# Nanobody design against UPF0102 protein KVU_2584

The nanobody covers a surface made of a short helix, the loops beside it and neighbouring strands on UPF0102 protein KVU_2584, from Rhodobacterales. The helix presents a phenylalanine next to an aspartate and an arginine, so the site mixes hydrophobic and charged groups. The starting design meets it with all three complementarity-determining regions (CDRs) and part of the framework.

Target sequence: MTDLRMTGGLRNHLQGAAAEAAVLRHYEALGARLLHSRWRGRAGEIDLILQQGDLTIFVEVKSAASFDRAAFSIQPGQAARILRAAEEFMAGRLADLRIDLALVDGQGHVHVIENAFFA

Starting nanobody: ELQLVESGGGLVQAGGSLTVSCAASGFTISDYITGWSRQAPGKERELVAYINRGGGTSYEDTVKGRFTISRDNAKNTLYLQMNSLKPEDTAMYYCARIEVGRRLQIYWGQGTQVTVSG

A model of the two together, with the target as the first chain:
Amino acid sequence: MTDLRMTGGLRNHLQGAAAEAAVLRHYEALGARLLHSRWRGRAGEIDLILQQGDLTIFVEVKSAASFDRAAFSIQPGQAARILRAAEEFMAGRLADLRIDLALVDGQGHVHVIENAFFA
Amino acid sequence: ELQLVESGGGLVQAGGSLTVSCAASGFTISDYITGWSRQAPGKERELVAYINRGGGTSYEDTVKGRFTISRDNAKNTLYLQMNSLKPEDTAMYYCARIEVGRRLQIYWGQGTQVTVSG
């Protein structure tokens, strides 16, 4: 209990683990199941890896007070790093993959952008 | 061609002021969420401030009251006025356009360096 992340702005943010849990619940409601959380490969960490039928879904989670603010936390080159890590996880398996961005606002609402890093 | 070109960076003493500018071409800035992020050496890029399409502004807590974001729609230019500068404000400052919807589109400028000494 003692970790008071104090100000009104901070009260509106979810912790990283809480944001990931909200995103996981969103995907589970759509029929996906969790394979890994915070999986680390050589190219980097993937926040959530899920399976939905034959599709493996790799999710980057960003949270802030609003969806717009969460989107500003995306780092240059993050798409390339996530793709390399996802390819490492797949390790030559002949299965479909998708890379999603999940934005979480300060009230725990989830907005998912499927295939977020492709034009 | 879509471009975001920052300018106005430089060396400034602690307690001083500086305005950086971002000239946009290829799109109308008032049609999009635009803003400023900054990146200090060895750190991740962090949000500083943004303006939404309706003109509402948002600031990172450490800059509230010191920095003011604004835009001039006639010049298609975004501004960040920085007052009461501190050494911790030293960073490369980047202009950005972000669109969040069915797709995510992020466009960054090349950055302009702000160095606060003292």
């Amino acid at each position: 209990m003692t970790d008071l992340r104090m100000t009104g702005g901070l009260r509106n943010h979810l912790q990283g683990a809480a944001a990931e849990a909200a995103v996981l619940r969103h995907y589970e409601a759509l029929g996906a199941r969790l394979l890994h959380s915070r999986w680390r490969g050589r190219a980097g960490e993937i926040d959530l890896i899920l399976q939905q039928g034959d599709l493996t879904i790799f999710v980057e989670v960003k949270s802030a007070a609003s969806f717009d603010r969460a989107a500003f936390s995306i780092q240059p080159g993050q798409a390339a790093r996530i793709l390399r890590a996802a390819e490492e996880f797949m390790a030559g398996r002949l299965a479909d993959l998708r890379i999603d961005l999940a934005l979480v606002d300060g009230q725990g609402h989830v907005h998912v952008i499927e295939n977020a890093f492709f034009a | 061609e879509l471009q975001l070109v920052e300018s106005g960076g430089g060396l400034v003493q602690a307690g001083g002021s500086l305005t950086v500018s971002c000239a946009a071409s290829g799109f109308t800035i008032s049609d999009y969420i635009t803003g400023w992020s900054r990146q200090a050496p060895g750190k991740e890029r962090e949000l500083v401030a943004y303006i939404n399409r309706g003109g509402g502004t948002s600031y990172e807590d450490t800059v509230k009251g010191r920095f003011t974001i604004s835009r001039d729609n006639a010049k298609n230019t975004l501004y960040l006025q920085m007052n009461s500068l501190k050494p911790e404000d030293t960073a490369m400052y980047y202009c950005a356009r972000i669109e969040v919807g069915r797709r995510l589109q992020i466009y960054w400028g090349q950055g302009t360096q702000v160095t606060v000494s003292g």

Every structure and outcome here reflects how a prediction model sees the interface, and none comes from an experiment. Residues are numbered sequentially along each chain, not by an antibody scheme. Swaps are always made in the binder, and each trial is compared with the baseline, meaning the best design up to that point.

Trial 1. Three CDR3 swaps come together: Val100 to Ile, Arg103 to Met and Leu104 to Val. Val100 only grazes the target, Arg103 hydrogen-bonds to the backbone of target Phe118, and Leu104 rests on target Ile74. Predicted binding is stronger, and the variant becomes the baseline. Ile100 now presses against target Ala71 and Leu103, while Met103 lies on target Phe118 and Ala119. Val104 meets target Leu101 and Ile113 and forms a backbone-to-backbone hydrogen bond with target Ala116. A better fit to the hydrophobic strands and C-terminal tail probably explains the gain, although no single swap can be credited.

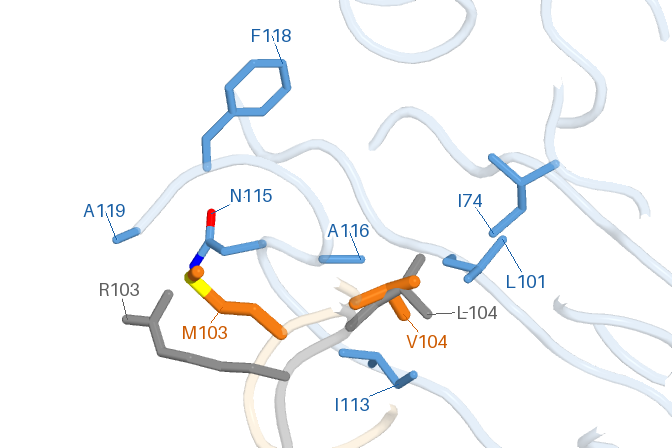
Leu104 to Val and Arg103 to Met near target Ile74, Leu101, Ile113, Ala116 and Phe118, with old side chains gray, new ones orange and target residues blue. Only one of the repeated predictions is pictured each time, with dashes for its possible hydrogen bonds; the discussion ignores those that don't recur across predictions.

Trial 2. The swap is Gly35 to Ile, in CDR1, where the glycine lies just within reach of target Phe72. It is predicted to be very damaging. The model cannot place the variant reliably, so there are no new contacts to read. A branched side chain may take up room that the target's phenylalanine ring needs.

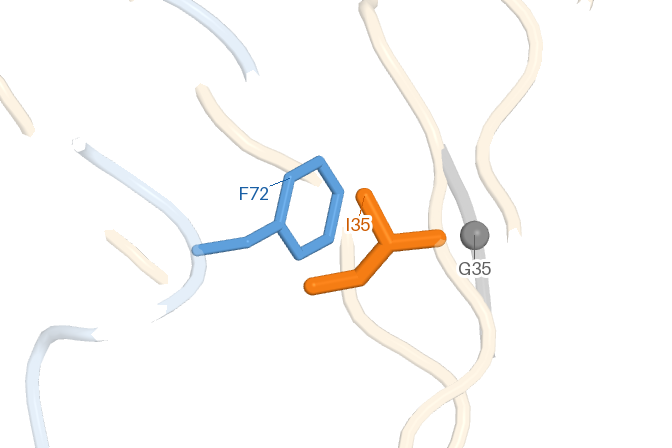
Gly35 to Ile beside target Phe72, with the variant laid onto the baseline's pose.

Trial 3. Tyr50 to Glu in CDR2 is combined with Val104 to Trp and Ile106 to Thr in CDR3. Tyr50 hydrogen-bonds to target Ser66 and lies across target Asp68, Arg69 and Phe72. Val104 holds target Leu101, Ile113 and Ala116, and Ile106 touches target Ile74. The variant is far inferior by the score, and no dependable complex emerges. Replacing a ring with a negative charge near an aspartate, crowding the valine's site or making position 106 polar could each be responsible.

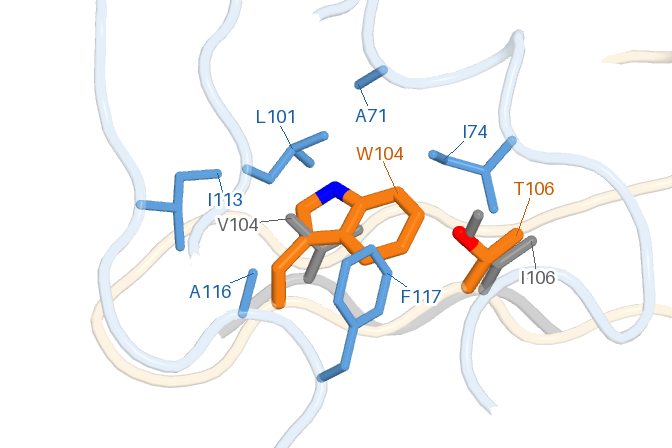
Val104 to Trp and Ile106 to Thr among target Ala71, Ile74, Leu101, Ile113, Ala116 and Phe117.

Trial 4. This trial joins Gly35 to Ile with two CDR2 swaps, Tyr50 to Ser and Ser58 to Tyr. Gly35 sits near target Phe72, Tyr50 spans the target helix, and Ser58 hydrogen-bonds to target Arg69. Predicted binding is much weaker, and the binder's placement is uncertain. Ile35 has a similar effect alone in trial 2, so the result says little about the other two swaps.

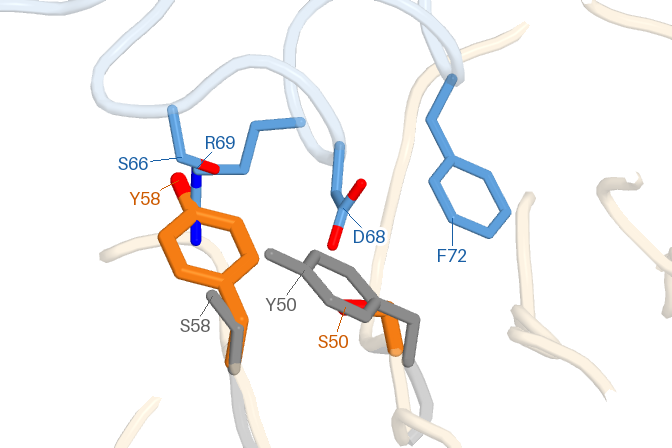
Tyr50 to Ser and Ser58 to Tyr, laid onto the baseline's pose, with target Ser66, Asp68, Arg69 and Phe72.

Trial 5. Ser58 to Trp is tested alone, replacing the small side chain that hydrogen-bonds to target Arg69. By the score, the design is far inferior. The model settles on no trustworthy arrangement of the two chains. The likeliest cause is bulk, since an indole ring may not fit where CDR2 approaches the arginine.

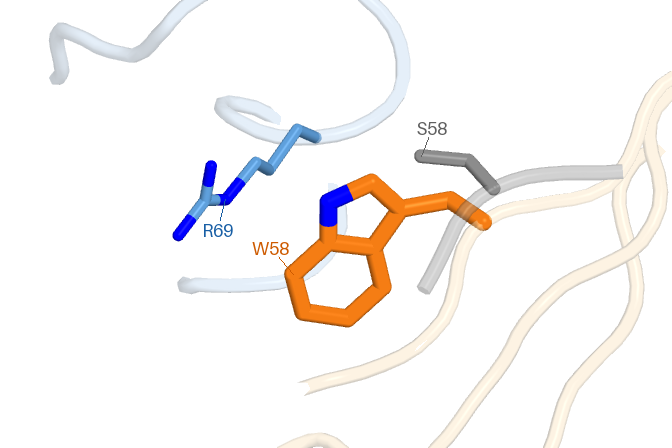
Ser58 to Trp next to target Arg69.

Trial 6. Ile98 to Val shortens a CDR3 side chain that sits against Ala71 and Phe72 of the target helix. The swap is predicted to be tolerated, with little change either way, and the baseline keeps Ile98. Val98 still reaches target Phe72 but no longer Ala71. This suggests that a smaller hydrophobic residue suffices as long as it stays against the ring.

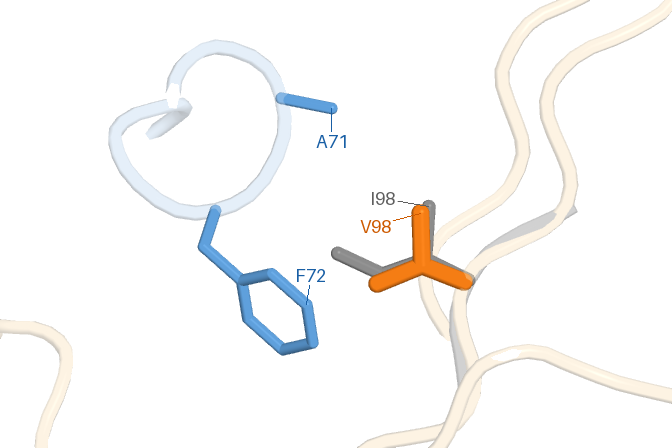
Ile98 to Val with target Ala71 and Phe72.

Trial 7. In CDR1, Ile33 to Tyr changes a residue that leans on target Asp68 and Phe72. Predicted binding is far weaker, and the variant has no reliable position on the target. Tyrosine is longer and more rigid than isoleucine, and it plausibly cannot be accommodated so close to the helix.

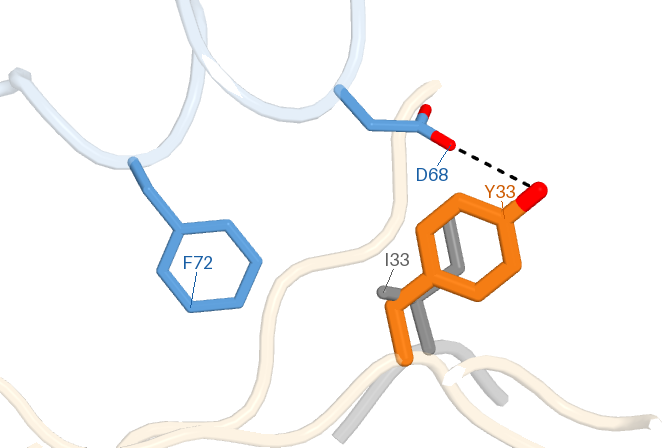
Ile33 to Tyr beside target Asp68 and Phe72.

Trial 8. Tyr59 to Gln alters a CDR2 residue that hydrogen-bonds to target Arg69 through its own backbone. The variant is about level by the score and is not carried forward. Gln59 makes no consistent target contact, and the bond from binder Ser58 to target Arg69 also disappears. These bonds therefore seem dispensable, which supports reading trial 5 as a problem of size.

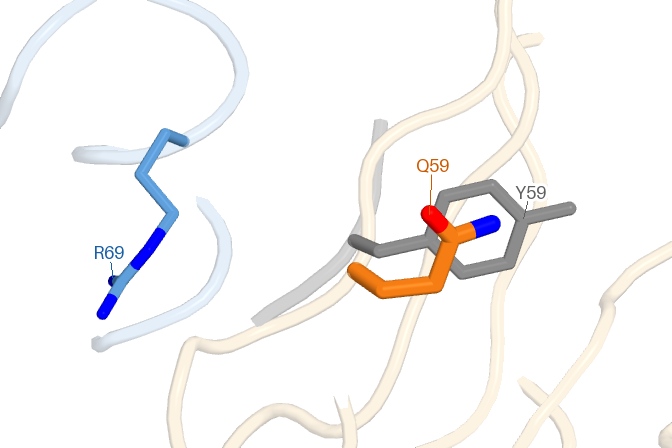
Tyr59 to Gln near target Arg69.

Trial 9. Ile98 to Leu moves the branch point of the side chain that contacts target Ala71 and Phe72. This is predicted to be advantageous, and Leu98 enters the baseline. It keeps both contacts and adds target Asp68, although binder Ile100 loses touch with target Leu103. Leucine is the same size as isoleucine but branches farther from the backbone, which probably lets it cover more of the helix.

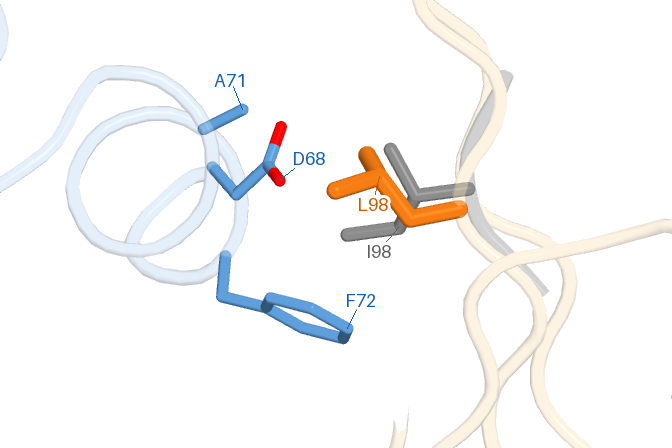
Ile98 to Leu with target Asp68, Ala71 and Phe72.

Trial 10. Val104 to Leu restores the starting residue. In the present baseline, the valine nestles among target Ile74, Leu101 and Ile113 and pairs its backbone with target Ala116. Predicted binding is weaker, so valine stays. Leu104 retains target Leu101 and Ile113 but loses Ile74 and the backbone bond, while binder Ile100 regains target Leu103. The starting leucine also lacks that bond, so the longer side chain may hold the two backbones apart.

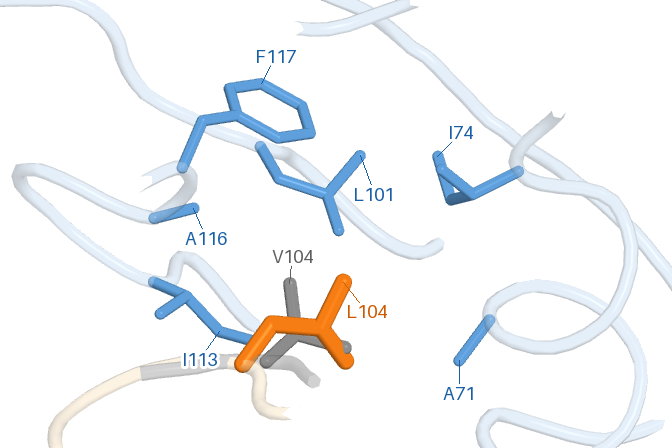
Val104 to Leu among target Ala71, Ile74, Leu101, Ile113, Ala116 and Phe117.

Trial 11. Val104 to Lys is tried at the same site, where valine touches target Ile74, Leu101 and Ile113 and bonds to Ala116. The swap is predicted to be severely damaging, and the modelled complex is too uncertain to inspect. Lysine is long as well as charged, and burying its amino group among hydrophobic residues is likely to be costly.

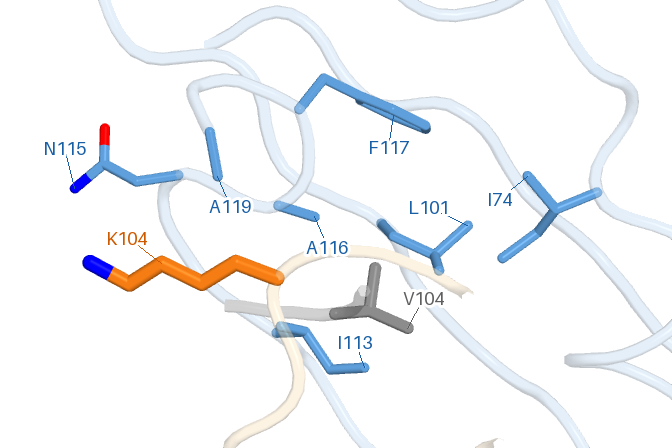
Val104 to Lys with target Ile74, Leu101, Ile113 and tail residues including Ala116.

Trial 12. Gly101 to Asp adds a side chain to a CDR3 residue that only brushes target Ile113. The result is greatly inferior by the score. Asp101 finds no lasting partner on the target, and binder Leu98 loses its contact with target Asp68. These small changes hardly explain so large a drop. The loop may need a backbone shape that glycine adopts easily, or the added charge may be unwelcome.

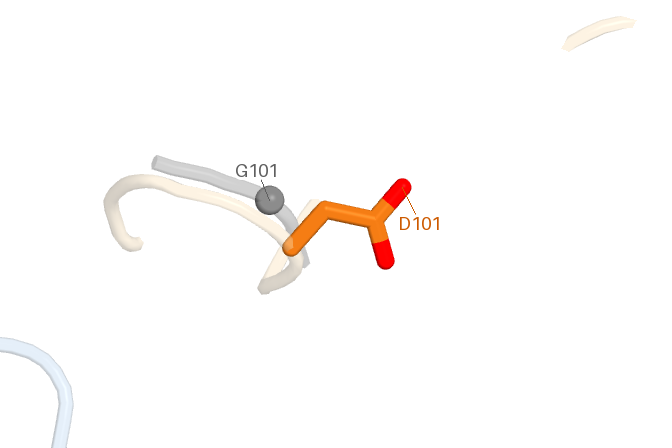
Gly101 to Asp, with no target residue close enough to be drawn.

Trial 13. Ile106 to Leu reshapes a CDR3 residue that now touches both Phe72 and Ile74 of the target. The variant is superior by the score and takes over as the baseline. Leu106 contacts only target Phe72, and binder Val104 also lets go of target Ile74. The contacts do not account for the gain, though leucine may sit more comfortably against the ring.

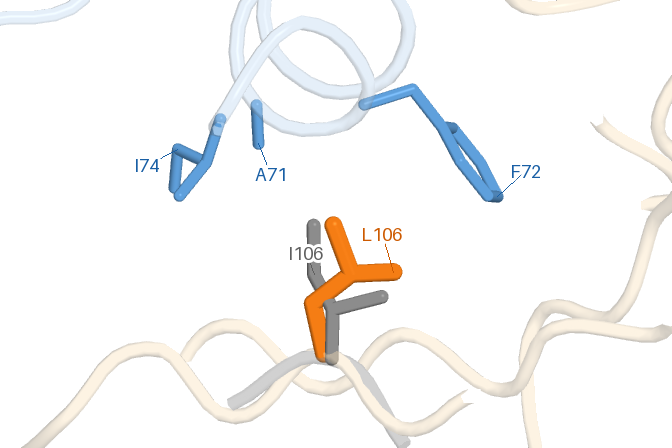
Ile106 to Leu beside target Ala71, Phe72 and Ile74.

Trial 14. Met103 to Arg brings back the starting residue where methionine stretches along the target's tail, from Ala116 to Ala119. Predicted binding is essentially unchanged, and Met103 is retained. Arg103 hydrogen-bonds to the backbone of target Asn115 and Phe118, and lies against both of them and Ala116. Its polar bonds appear to make up for the hydrophobic contact given up.

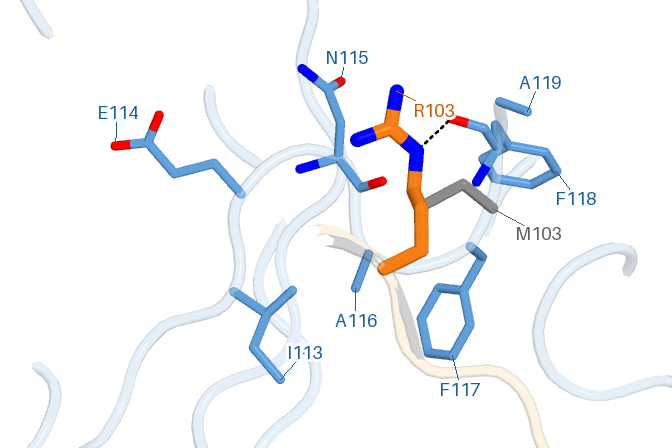
Met103 to Arg alongside target residues Ile113 through Ala119.

Trial 15. The swaps are Tyr59 to Phe, Arg102 to Asn and Leu106 to Thr. Tyr59 has its backbone bond to target Arg69, Arg102 in CDR3 skims target Ile113, Glu114 and Ala119, and Leu106 rests on target Phe72. Together they are predicted to be highly damaging. Phe59 preserves the bond and Asn102 remains peripheral, but Thr106 has no stable target contact. Binder Leu98 also loses target Asp68, and binder Met103 loses target Phe117. A small polar residue at 106 is a reasonable suspect, but neither this trial nor trial 3 isolates it.

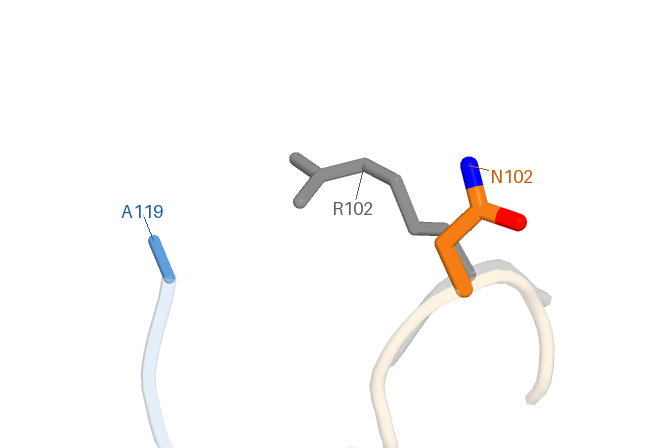
Arg102 to Asn near target Ala119.

Trial 16. Ile100 to Ser replaces a side chain that bridges Ala71 on the target's helix and Ile113 on one of its strands. Much weaker predicted binding follows. Ser100 holds neither residue, and binder Met103 slips away from target Phe117. Serine is probably too short and too polar to fill this hydrophobic space.

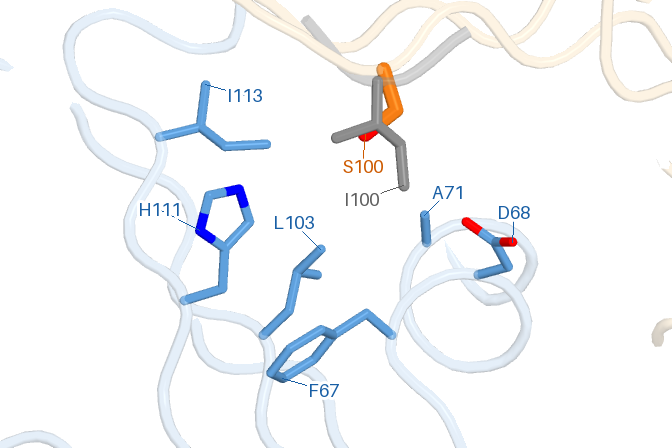
Ile100 to Ser with target Phe67, Asp68, Ala71, Leu103, His111 and Ile113.

Trial 17. Leu98 to Ile, Ile100 to Val and Met103 to Arg return three positions to their starting residues. Leu98 covers target Asp68, Ala71 and Phe72, Ile100 links target Ala71 and Ile113, and Met103 follows the target's tail. The combination is far inferior by the score. Ile98 loses target Asp68, Val100 loses target Ala71, and binder Leu106 comes off target Phe72. Arg103 bonds to the backbone of target Asn115 and Phe118 and lies against the latter. Because arginine alone is neutral in trial 14, the loss more likely arises at 98 and 100, or from the swaps acting together.

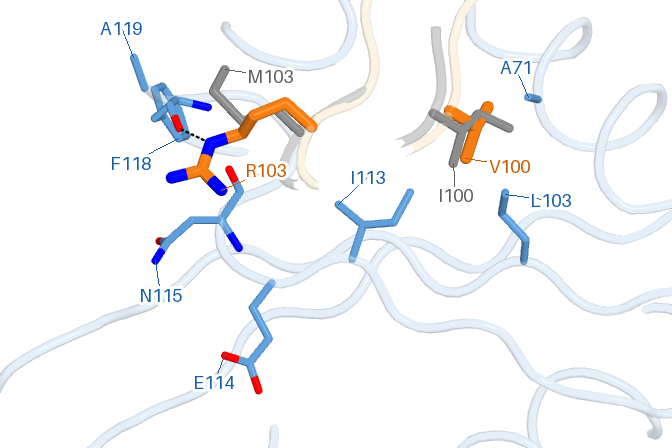
Met103 to Arg and Ile100 to Val with target Ala71, Leu103, Ile113, Asn115 and Phe118.

The best design overall is the baseline set in trial 13: ELQLVESGGGLVQAGGSLTVSCAASGFTISDYITGWSRQAPGKERELVAYINRGGGTSYEDTVKGRFTISRDNAKNTLYLQMNSLKPEDTAMYYCARLEIGRMVQLYWGQGTQVTVSG

It carries Ile98 to Leu, Val100 to Ile, Arg103 to Met, Leu104 to Val and Ile106 to Leu, all in CDR3. It is far superior to the starting design by the score, and its interface is predicted with confidence.

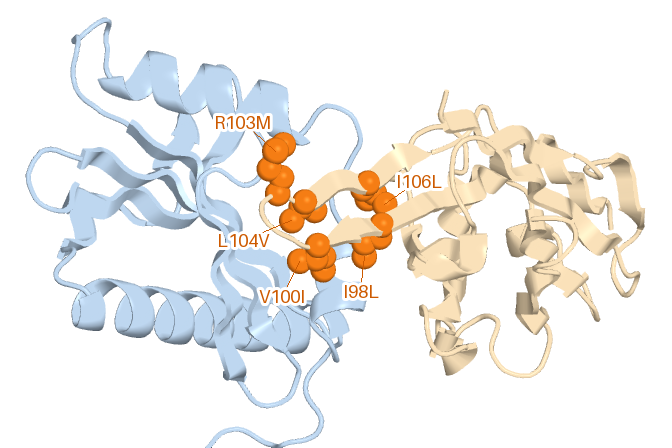
The whole final complex, with the target pale blue, the binder pale orange and the side chains that differ from the start as orange spheres.

The predictions favor a binder that surrounds target Phe72 with closely fitted hydrophobic side chains and extends CDR3 over the neighbouring strands and tail. Binder Ile33, Leu47, Tyr50, Leu98 and Leu106 all meet that ring, and leucine is preferred to isoleucine at both 98 and 106. Binder position 100 suits a hydrophobic residue such as isoleucine that reaches from helix to strand. Position 104 does best with a compact valine, whose backbone pairs with target Ala116, while 103 accepts either methionine or arginine along the tail.

At the edges, binder Glu44, Arg45 and Trp108 meet the target's Gln75 and Pro76 loop, and binder Glu60 forms a salt bridge with target Arg69, though no trial tests these framework residues. The hydrogen bonds from binder 58 and 59 to that arginine appear to matter little.

The predictions argue against bulky replacements at binder 33, 35 and 58, a small polar residue at 100, aspartate in place of Gly101, and a longer or charged side chain at 104. Tyr50 and a hydrophobic residue at 106 also look worth keeping, although that evidence comes only from combined swaps.